# Replacements in a minibinder against a response regulator receiver protein

The target was a response regulator receiver protein from Burkholderiaceae.

Target sequence: MTWQSARTRIWTGRTVESAANKFRVLVVDDNVDAADALAMYLQYENLELRTAYGGRQAVDVAIAWGPHMVIMDSSMPDCNGIEAAQHMRADARTSHIAIIAFTALDENEVRRHLADNEFDAYCQKGEPPSRLVALLARLTKK

Starting binder sequence: MKSKKYKKYLKIFRKIIKELDKTKGSSQKKREKKAKKLFKEFRKKGGNDPKQVRVLKILLTLHSVHNVDPDELDKFLEFLMDKVN

Backbone model:
């Protein structure tokens, strides 16, 4: 059975690997409480977490910390999440990071605003976070 | 090994989560509004312990945004309670 559902989707073939068998994940959301709550939940799932609360901060943390994956709220009001993904793709230090669009928007609405390689996967907010965890696992190289 | 206080708050938080579950299927905005109301009610009833306030805020925020499966949310609640106690 595929893990993809109507509310999650892999868009690219990008995968990531970690020598330490523990993956670093950056959670980006301008709602501080939402970012912190999701990061705490993912820490329970044995991932290494940091948070950023805007697209500019997300780029700075991605460069400094080197996450394997970024969970990005693409619905941020000033479009900073899309810009942040674009900046990460343009910079060799961050261009290989797996980036997940994590948003309340329907998949079609999100795809209207994207170039091909900005985001690797989509997960709609409101799904159980176990679906997000399963999606992250599918992005790792076996 | 679990304290009387731990067991008390675990029971309270499970009850609060069940109240939030009554909004399952409602809009995200409605669920967040209910979560905020439940949090304020907890504080008014003497919920002033900073550790327990933090646990409930994380729990309500996560569940209102993500609709966590009841069994998984209960396991996560126990994780949070163990972490702060």
């Amino acid at each position: 059975m595929t893990w993809q559902s109507a509310r999650t989707r892999i868009w690219t073939g990008r995968t990531v690997e970690s020598a330490a068998n523990k993956f670093r994940v950056l959670v980006v959301d301008d709602n501080v409480d939402a970012a912190d709550a999701l990061a705490m939940y993912l820490q329970y799932e044995n991932l290494e977490l940091r948070t950023a609360y805007g697209g500019r901060q997300a780029v700075d943390v991605a460069i400094a910390w080197g996450p394997h994956m970024v969970i990005m709220d693409s619905s941020m009001p000033d479009c900073n999440g899309i810009e942040a993904a674009q900046h990460m793709r343009a910079d060799a230090r961050t261009s290989h990071i797996a980036i997940i669009a994590f948003t309340a928007l329907d998949e079609n609405e999100v795809r209207r605003h994207l170039a091909d390689n900005e985001f690797d996967a989509y997960c709609q907010k409101g799904e159980p976070p176990s679906r997000l965890v399963a999606l992250l696992a599918r992005l790792t190289k076996k | 090994m679990k304290s009387k206080k731990y067991k008390k708050y675990l029971k309270i938080f499970r009850k609060i989560i069940k109240e939030l579950d009554k909004t399952k299927g409602s809009s995200q905005k409605k669920r967040e509004k209910k979560a905020k109301k439940l949090f304020k009610e907890f504080r008014k009833k003497g919920g002033n312990d900073p550790k327990q306030v933090r646990v409930l805020k994380i729990l309500l925020t996560l569940h209102s945004v993500h609709n966590v499966d009841p069994d998984e949310l209960d396991k996560f609640l126990e994780f949070l309670m163990d972490k702060v106690n």

All structures and outcomes here were computed, and none was measured.

## Helix 3 and the adjoining loop

The first trial, K57N, replaced a lysine in binder helix 3 that formed a salt bridge with target D33. Predicted binding was about the same, and the starting design remained the parent sequence. N57 only grazed D33, suggesting that the bridge contributed little.

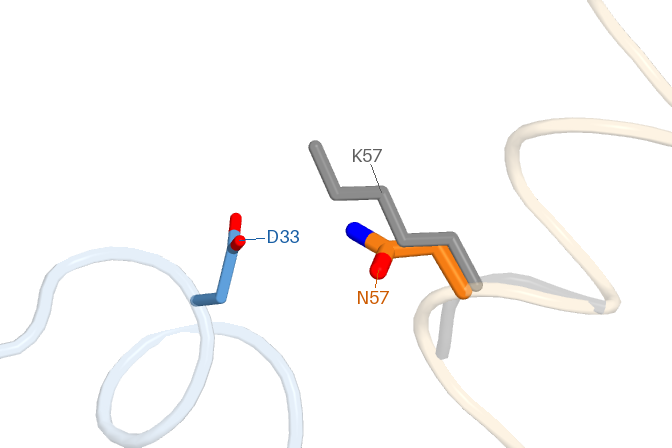
K57N beside target D33, with the old side chain gray, the new one orange and target residues blue. Here and below, any dashes link polar atoms that lie close in one sampled model; the text goes by what most predictions agree on, which may be fewer bonds.

L62Y/F79Y changed a leucine lying against target A37 and Y41, and a helix 4 phenylalanine against target Y44. Computed binding went down. The binder shifted: Y62 met target A37, L38 and P129, Y79 had no stable contact, and binder F76 left Y44. The bulkier residue at 62 may have displaced helix 4.

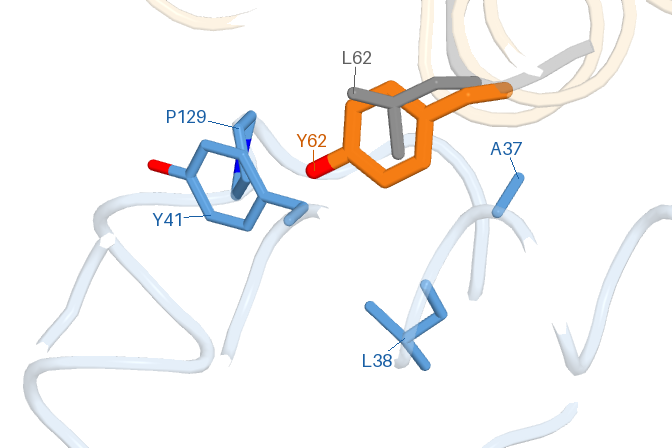
L62Y among target A37, L38, Y41 and P129.

In K45N/H63F/V68T, only the loop valine had been in steady contact, with target P129. This variant scored above the parent sequence and took its place. F63 now rested on P129, T68 brushed target P128, and N45 stayed out of the interface. Binder N67 also gained a backbone hydrogen bond to target G126. An aromatic ring suits a proline surface, although the three replacements could not be credited separately.

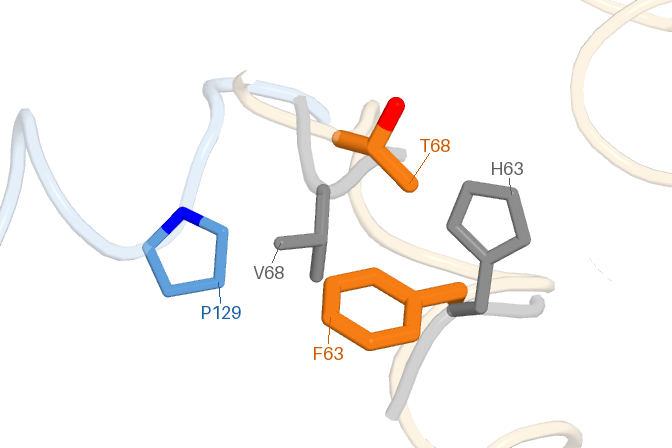
H63F/V68T near target P129.

L62Y/D69N altered the leucine, now touching target A37, L38 and Y41, and a loop aspartate hydrogen-bonded to target S130. Predicted binding was much weaker. N69 lost that bond, and Y62 reached target P129 while binder F63 came off it. The two rings may have competed for space.

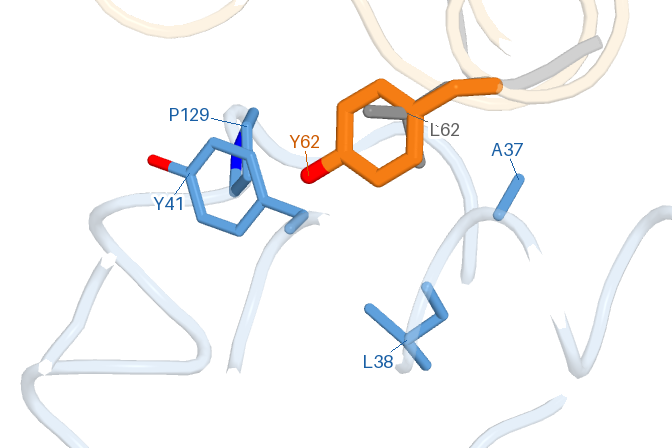
L62Y with target A37, L38, Y41 and P129.

## Around the target's tyrosines and G126 loop

E72D/V84I shortened a glutamate that hydrogen-bonded to target Y44 near the like-charged E45, and changed a valine outside the interface. Computed binding went up, and both replacements were carried forward. D72 lay against target Y41 and Y44 and hydrogen-bonded to both, though still near E45; I84 made no lasting contact. The shorter acid possibly fitted the tyrosines better, but it was not tested alone.

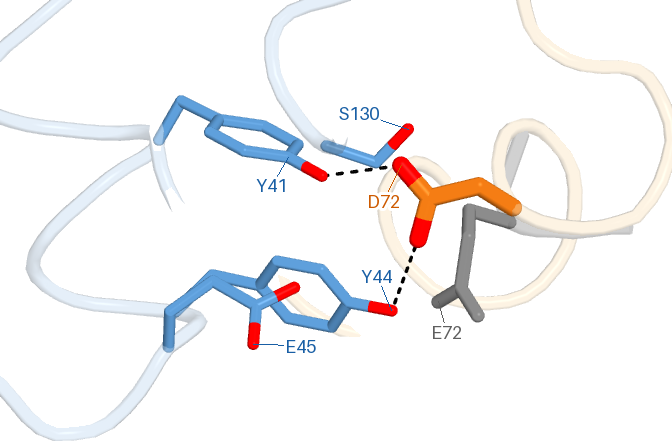
E72D among target Y41, Y44, E45 and S130.

Next came H66I/N67S/K83T. Binder H66 had touched target F102 and P129 and bonded to the E127 backbone, N67 had engaged target G126 and P128, and K83 had skimmed target M40 and Q43. The variant scored far below the parent sequence. S67 still made backbone hydrogen bonds, but I66 kept only P129, T83 had no steady partner, and binder L62 and F63 left P129. Isoleucine probably could not supply the histidine's combination of packing and hydrogen bonding.

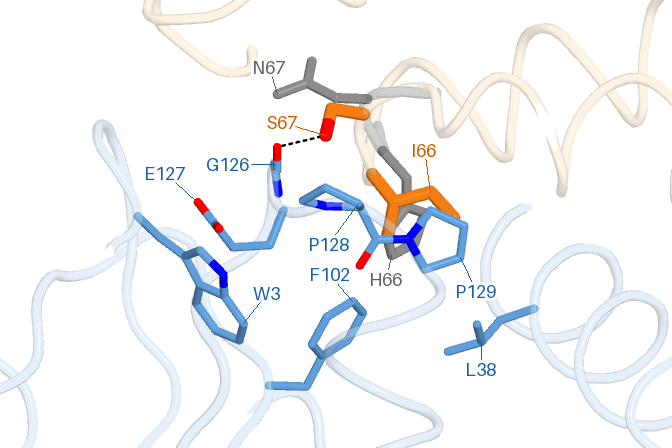
H66I/N67S near target F102 and the loop from G126 to P129.

R54M/T61S/F63V changed an arginine grazing target M40, a threonine against target D33 and A37, and the phenylalanine on target P129. Predicted binding weakened. Neither M54 nor V63 held a contact, and S61 only brushed target D33, A34 and A37. The smaller side chains likely left too little packing surface.

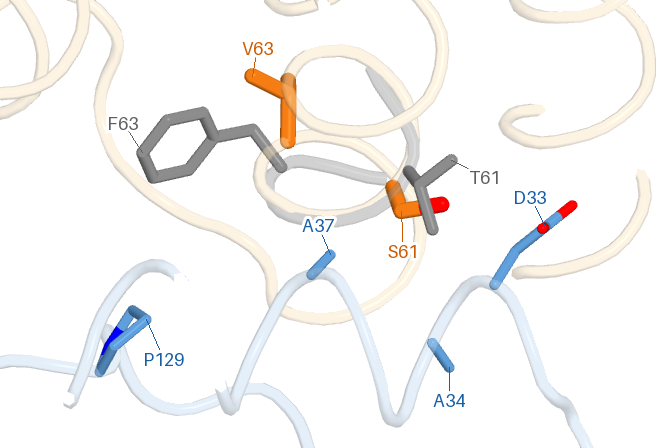
T61S/F63V with target D33, A34, A37 and P129.

## Helix 1 and the face of helices 3 and 4

T23V replaced a helix 1 threonine that had no stable contact with the target. It scored above the parent sequence and was kept. V23 also lay outside the interface, but binder H66 now met target A34 and L38 and hydrogen-bonded to the A34 backbone, while binder I58, T61 and L62 each lost a contact. An indirect effect through the binder's fold was plausible, though the contacts did not explain the gain.

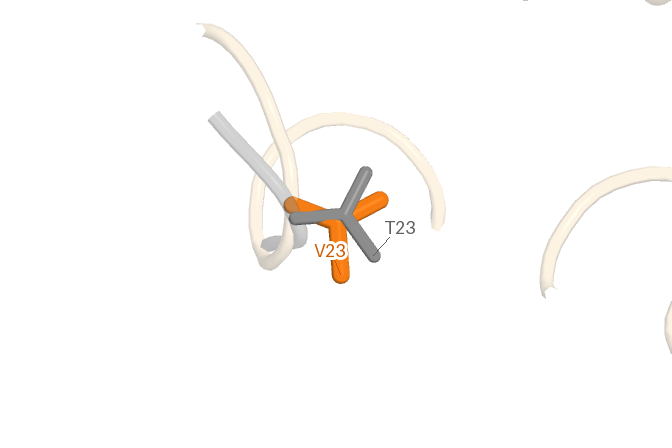
T23V, with the old binder laid onto the new pose and no target residue close enough to draw.

T61L/F79Y involved the threonine on target A37 and the phenylalanine on target Q43 and Y44. Computed binding was essentially unchanged, so neither replacement was retained. L61 added target D33, and Y79 held Y44. Both positions seemed to tolerate a somewhat larger side chain, which pointed to L62Y as the likelier problem in L62Y/F79Y.

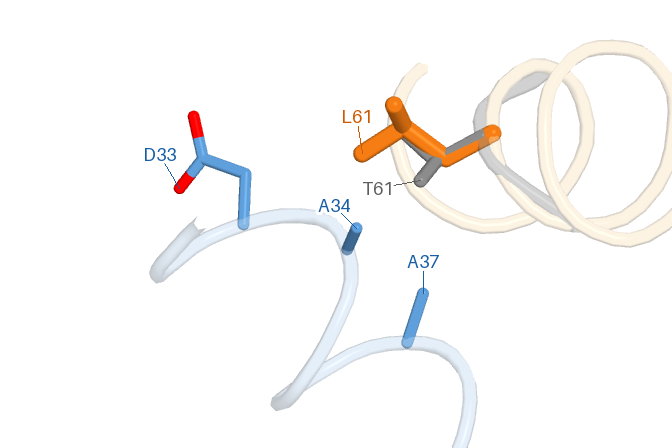
T61L beside target D33, A34 and A37.

In L62F/F79I/L80M, the old residues had contacted target A37 and Y41, Q43 and Y44, and M40, respectively. Predicted binding was far weaker. F62 added target L38 and P129, but I79 lost its partners and M80 scarcely reached M40. Crowding at 62, poorer helix 4 packing or both could have been responsible.

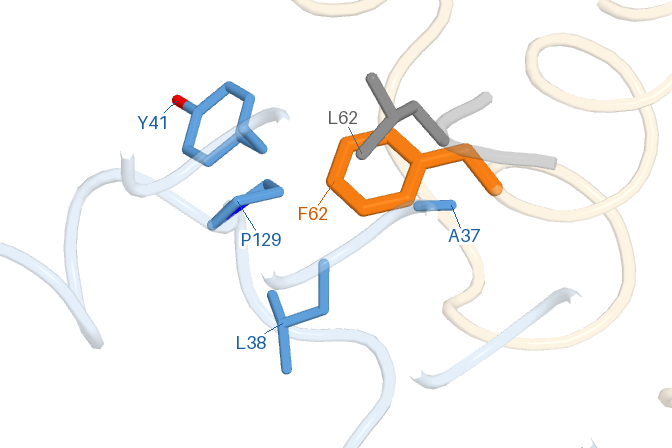
L62F among target A37, L38, Y41 and P129.

L62K/D72N/F76Y changed three residues around target Y41: the leucine that also touched target A37, the aspartate now in only light contact, and a phenylalanine that also covered target M40 and Y44. Computed binding dropped sharply. No reliable bound arrangement emerged, so new contacts could not be assigned. Placing a lysine's charge in a nonpolar patch was one likely cost.

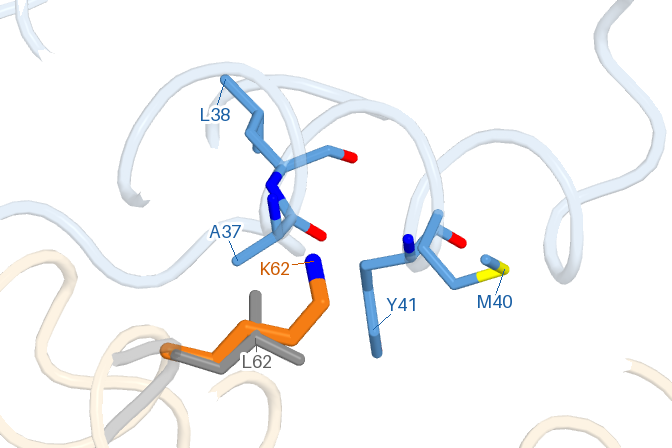
L62K, with the variant laid onto the earlier design's pose, beside target A37, L38, M40 and Y41.

D72S/F79L/K83L ran along helix 4, where D72 brushed target Y41, F79 lay on target Q43 and Y44, and K83 touched target M40 and hydrogen-bonded to Q43. It scored well below the parent sequence. The new residues kept Y41, Y44 and M40, but both Q43 contacts disappeared, as did a bond from the binder's K75 backbone to Y44. Nonpolar contact alone apparently did not satisfy this partly polar surface.

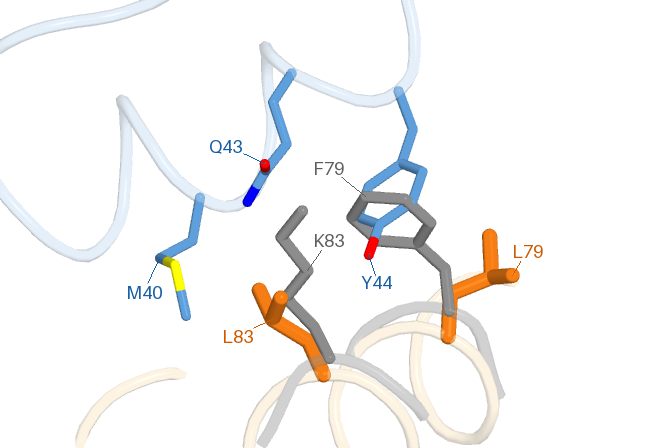
F79L/K83L against target M40, Q43 and Y44.

T61R/L62T replaced two neighbours on target A37, the leucine also reaching target Y41. Predicted binding became much weaker. R61 formed a salt bridge with target D33, but T62 lost Y41, and the binder's K75 backbone again let go of target Y44. The new charge pair presumably could not make up for the lost packing.

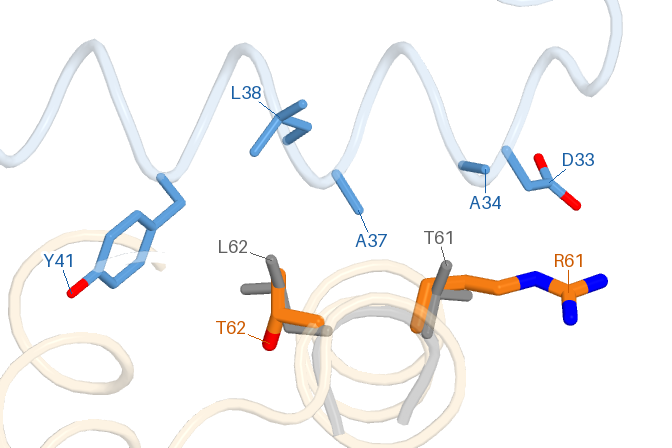
T61R/L62T with target D33, A34, A37, L38 and Y41.

V65S/F76L/F79S changed a valine grazing target A34 and the two rings spanning target M40, Y41, Q43 and Y44. Computed binding fell steeply. The binder moved, leaving S65 on A34, L76 on target P129 and S79 without a steady partner. The rings had probably held helix 4 in register.

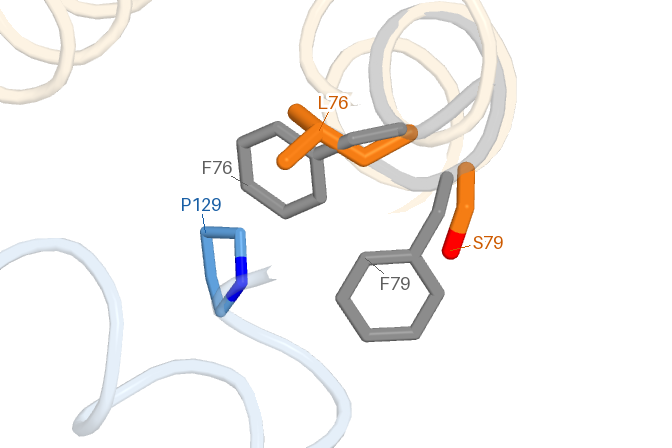
F76L/F79S and target P129, with the old binder laid onto the new pose.

Before L62F/N67L/D72V, the leucine sat on target A37 and Y41, the asparagine hydrogen-bonded to the target G126 backbone, and the aspartate skimmed Y41. The variant scored far below the parent sequence. F62 added target P129, L67 traded G126 for target P128, V72 still skimmed Y41, and binder H66 left target A34 and L38. Extra bulk at 62 and the lost hydrogen bonds were both plausible causes.

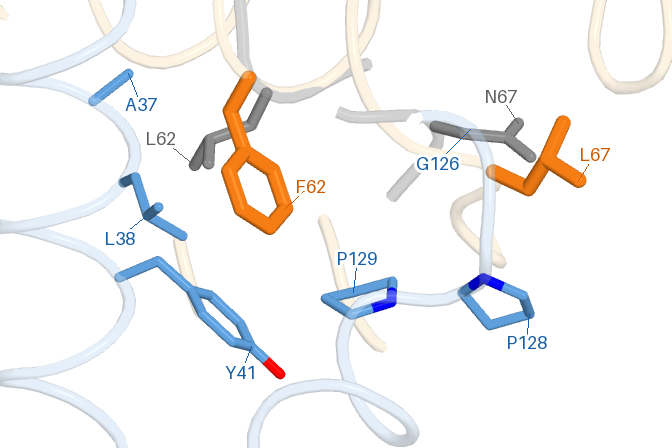
L62F/N67L with target A37, L38, Y41, G126, P128 and P129.

## Contacts with target D33, Y41 and M40

K57I/D72E changed residues in light contact with target D33 and Y41, respectively. Predicted binding held about level, and the parent sequence stayed. I57 and E72 made the same glancing contacts. Either acid thus seemed acceptable at 72 in this background, a reason for caution in crediting E72D with the earlier gain.

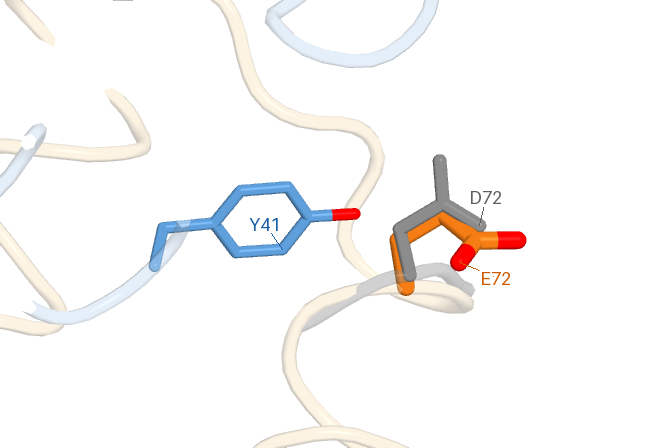
D72E beside target Y41.

R54Q/L80P replaced an arginine that grazed target M40 and a leucine that rested on it. Computed binding went down a long way. Neither new residue held a contact, and binder F79 left target Q43, although binder K75 gained a salt bridge with target E45. Proline lacks a backbone amide hydrogen and may have distorted helix 4 as well as uncovering M40.

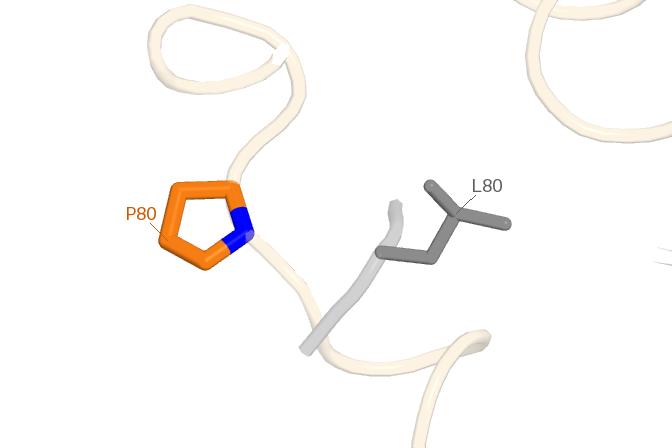
L80P, with the old binder laid onto the new pose and no target residue close enough to draw.

## The whole interface

The best design carried T23V/K45N/H63F/V68T/E72D/V84I. Its predicted binding was far stronger than that of the starting design, and its interface was modelled with confidence.

Final binder sequence: MKSKKYKKYLKIFRKIIKELDKVKGSSQKKREKKAKKLFKEFRKNGGNDPKQVRVLKILLTLFSVHNTDPDDLDKFLEFLMDKIN

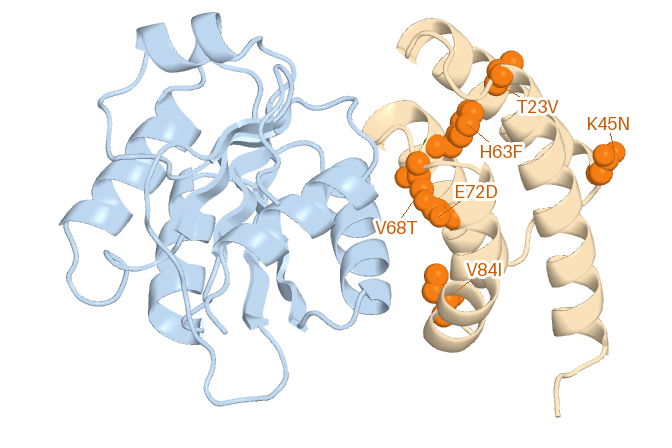
The final complex, with the target pale blue, the binder pale orange and side chains that differ from the start as orange spheres.

The predictions favored a nonpolar face against target A37, M40, Y41 and Y44. On the binder, that meant I58, T61 and L62 over A37, aromatic rings at 76 and 79 against the tyrosines, and leucine at 80 on M40. Around this core they favored hydrogen bonds from binder H66 and N67 to the target backbone at A34 and G126, from binder K83 to target Q43, and from the binder's K75 backbone to target Y44. Binder T68 covered target P129, either acid served at 72, and a salt bridge to target D33 appeared dispensable.

The predictions disfavored aromatic, charged or small polar residues at binder position 62, loss of the rings at 76 and 79, aliphatic residues at 66 or 67, and proline in helix 4. Each of these came with other replacements, so their individual costs remained inferences.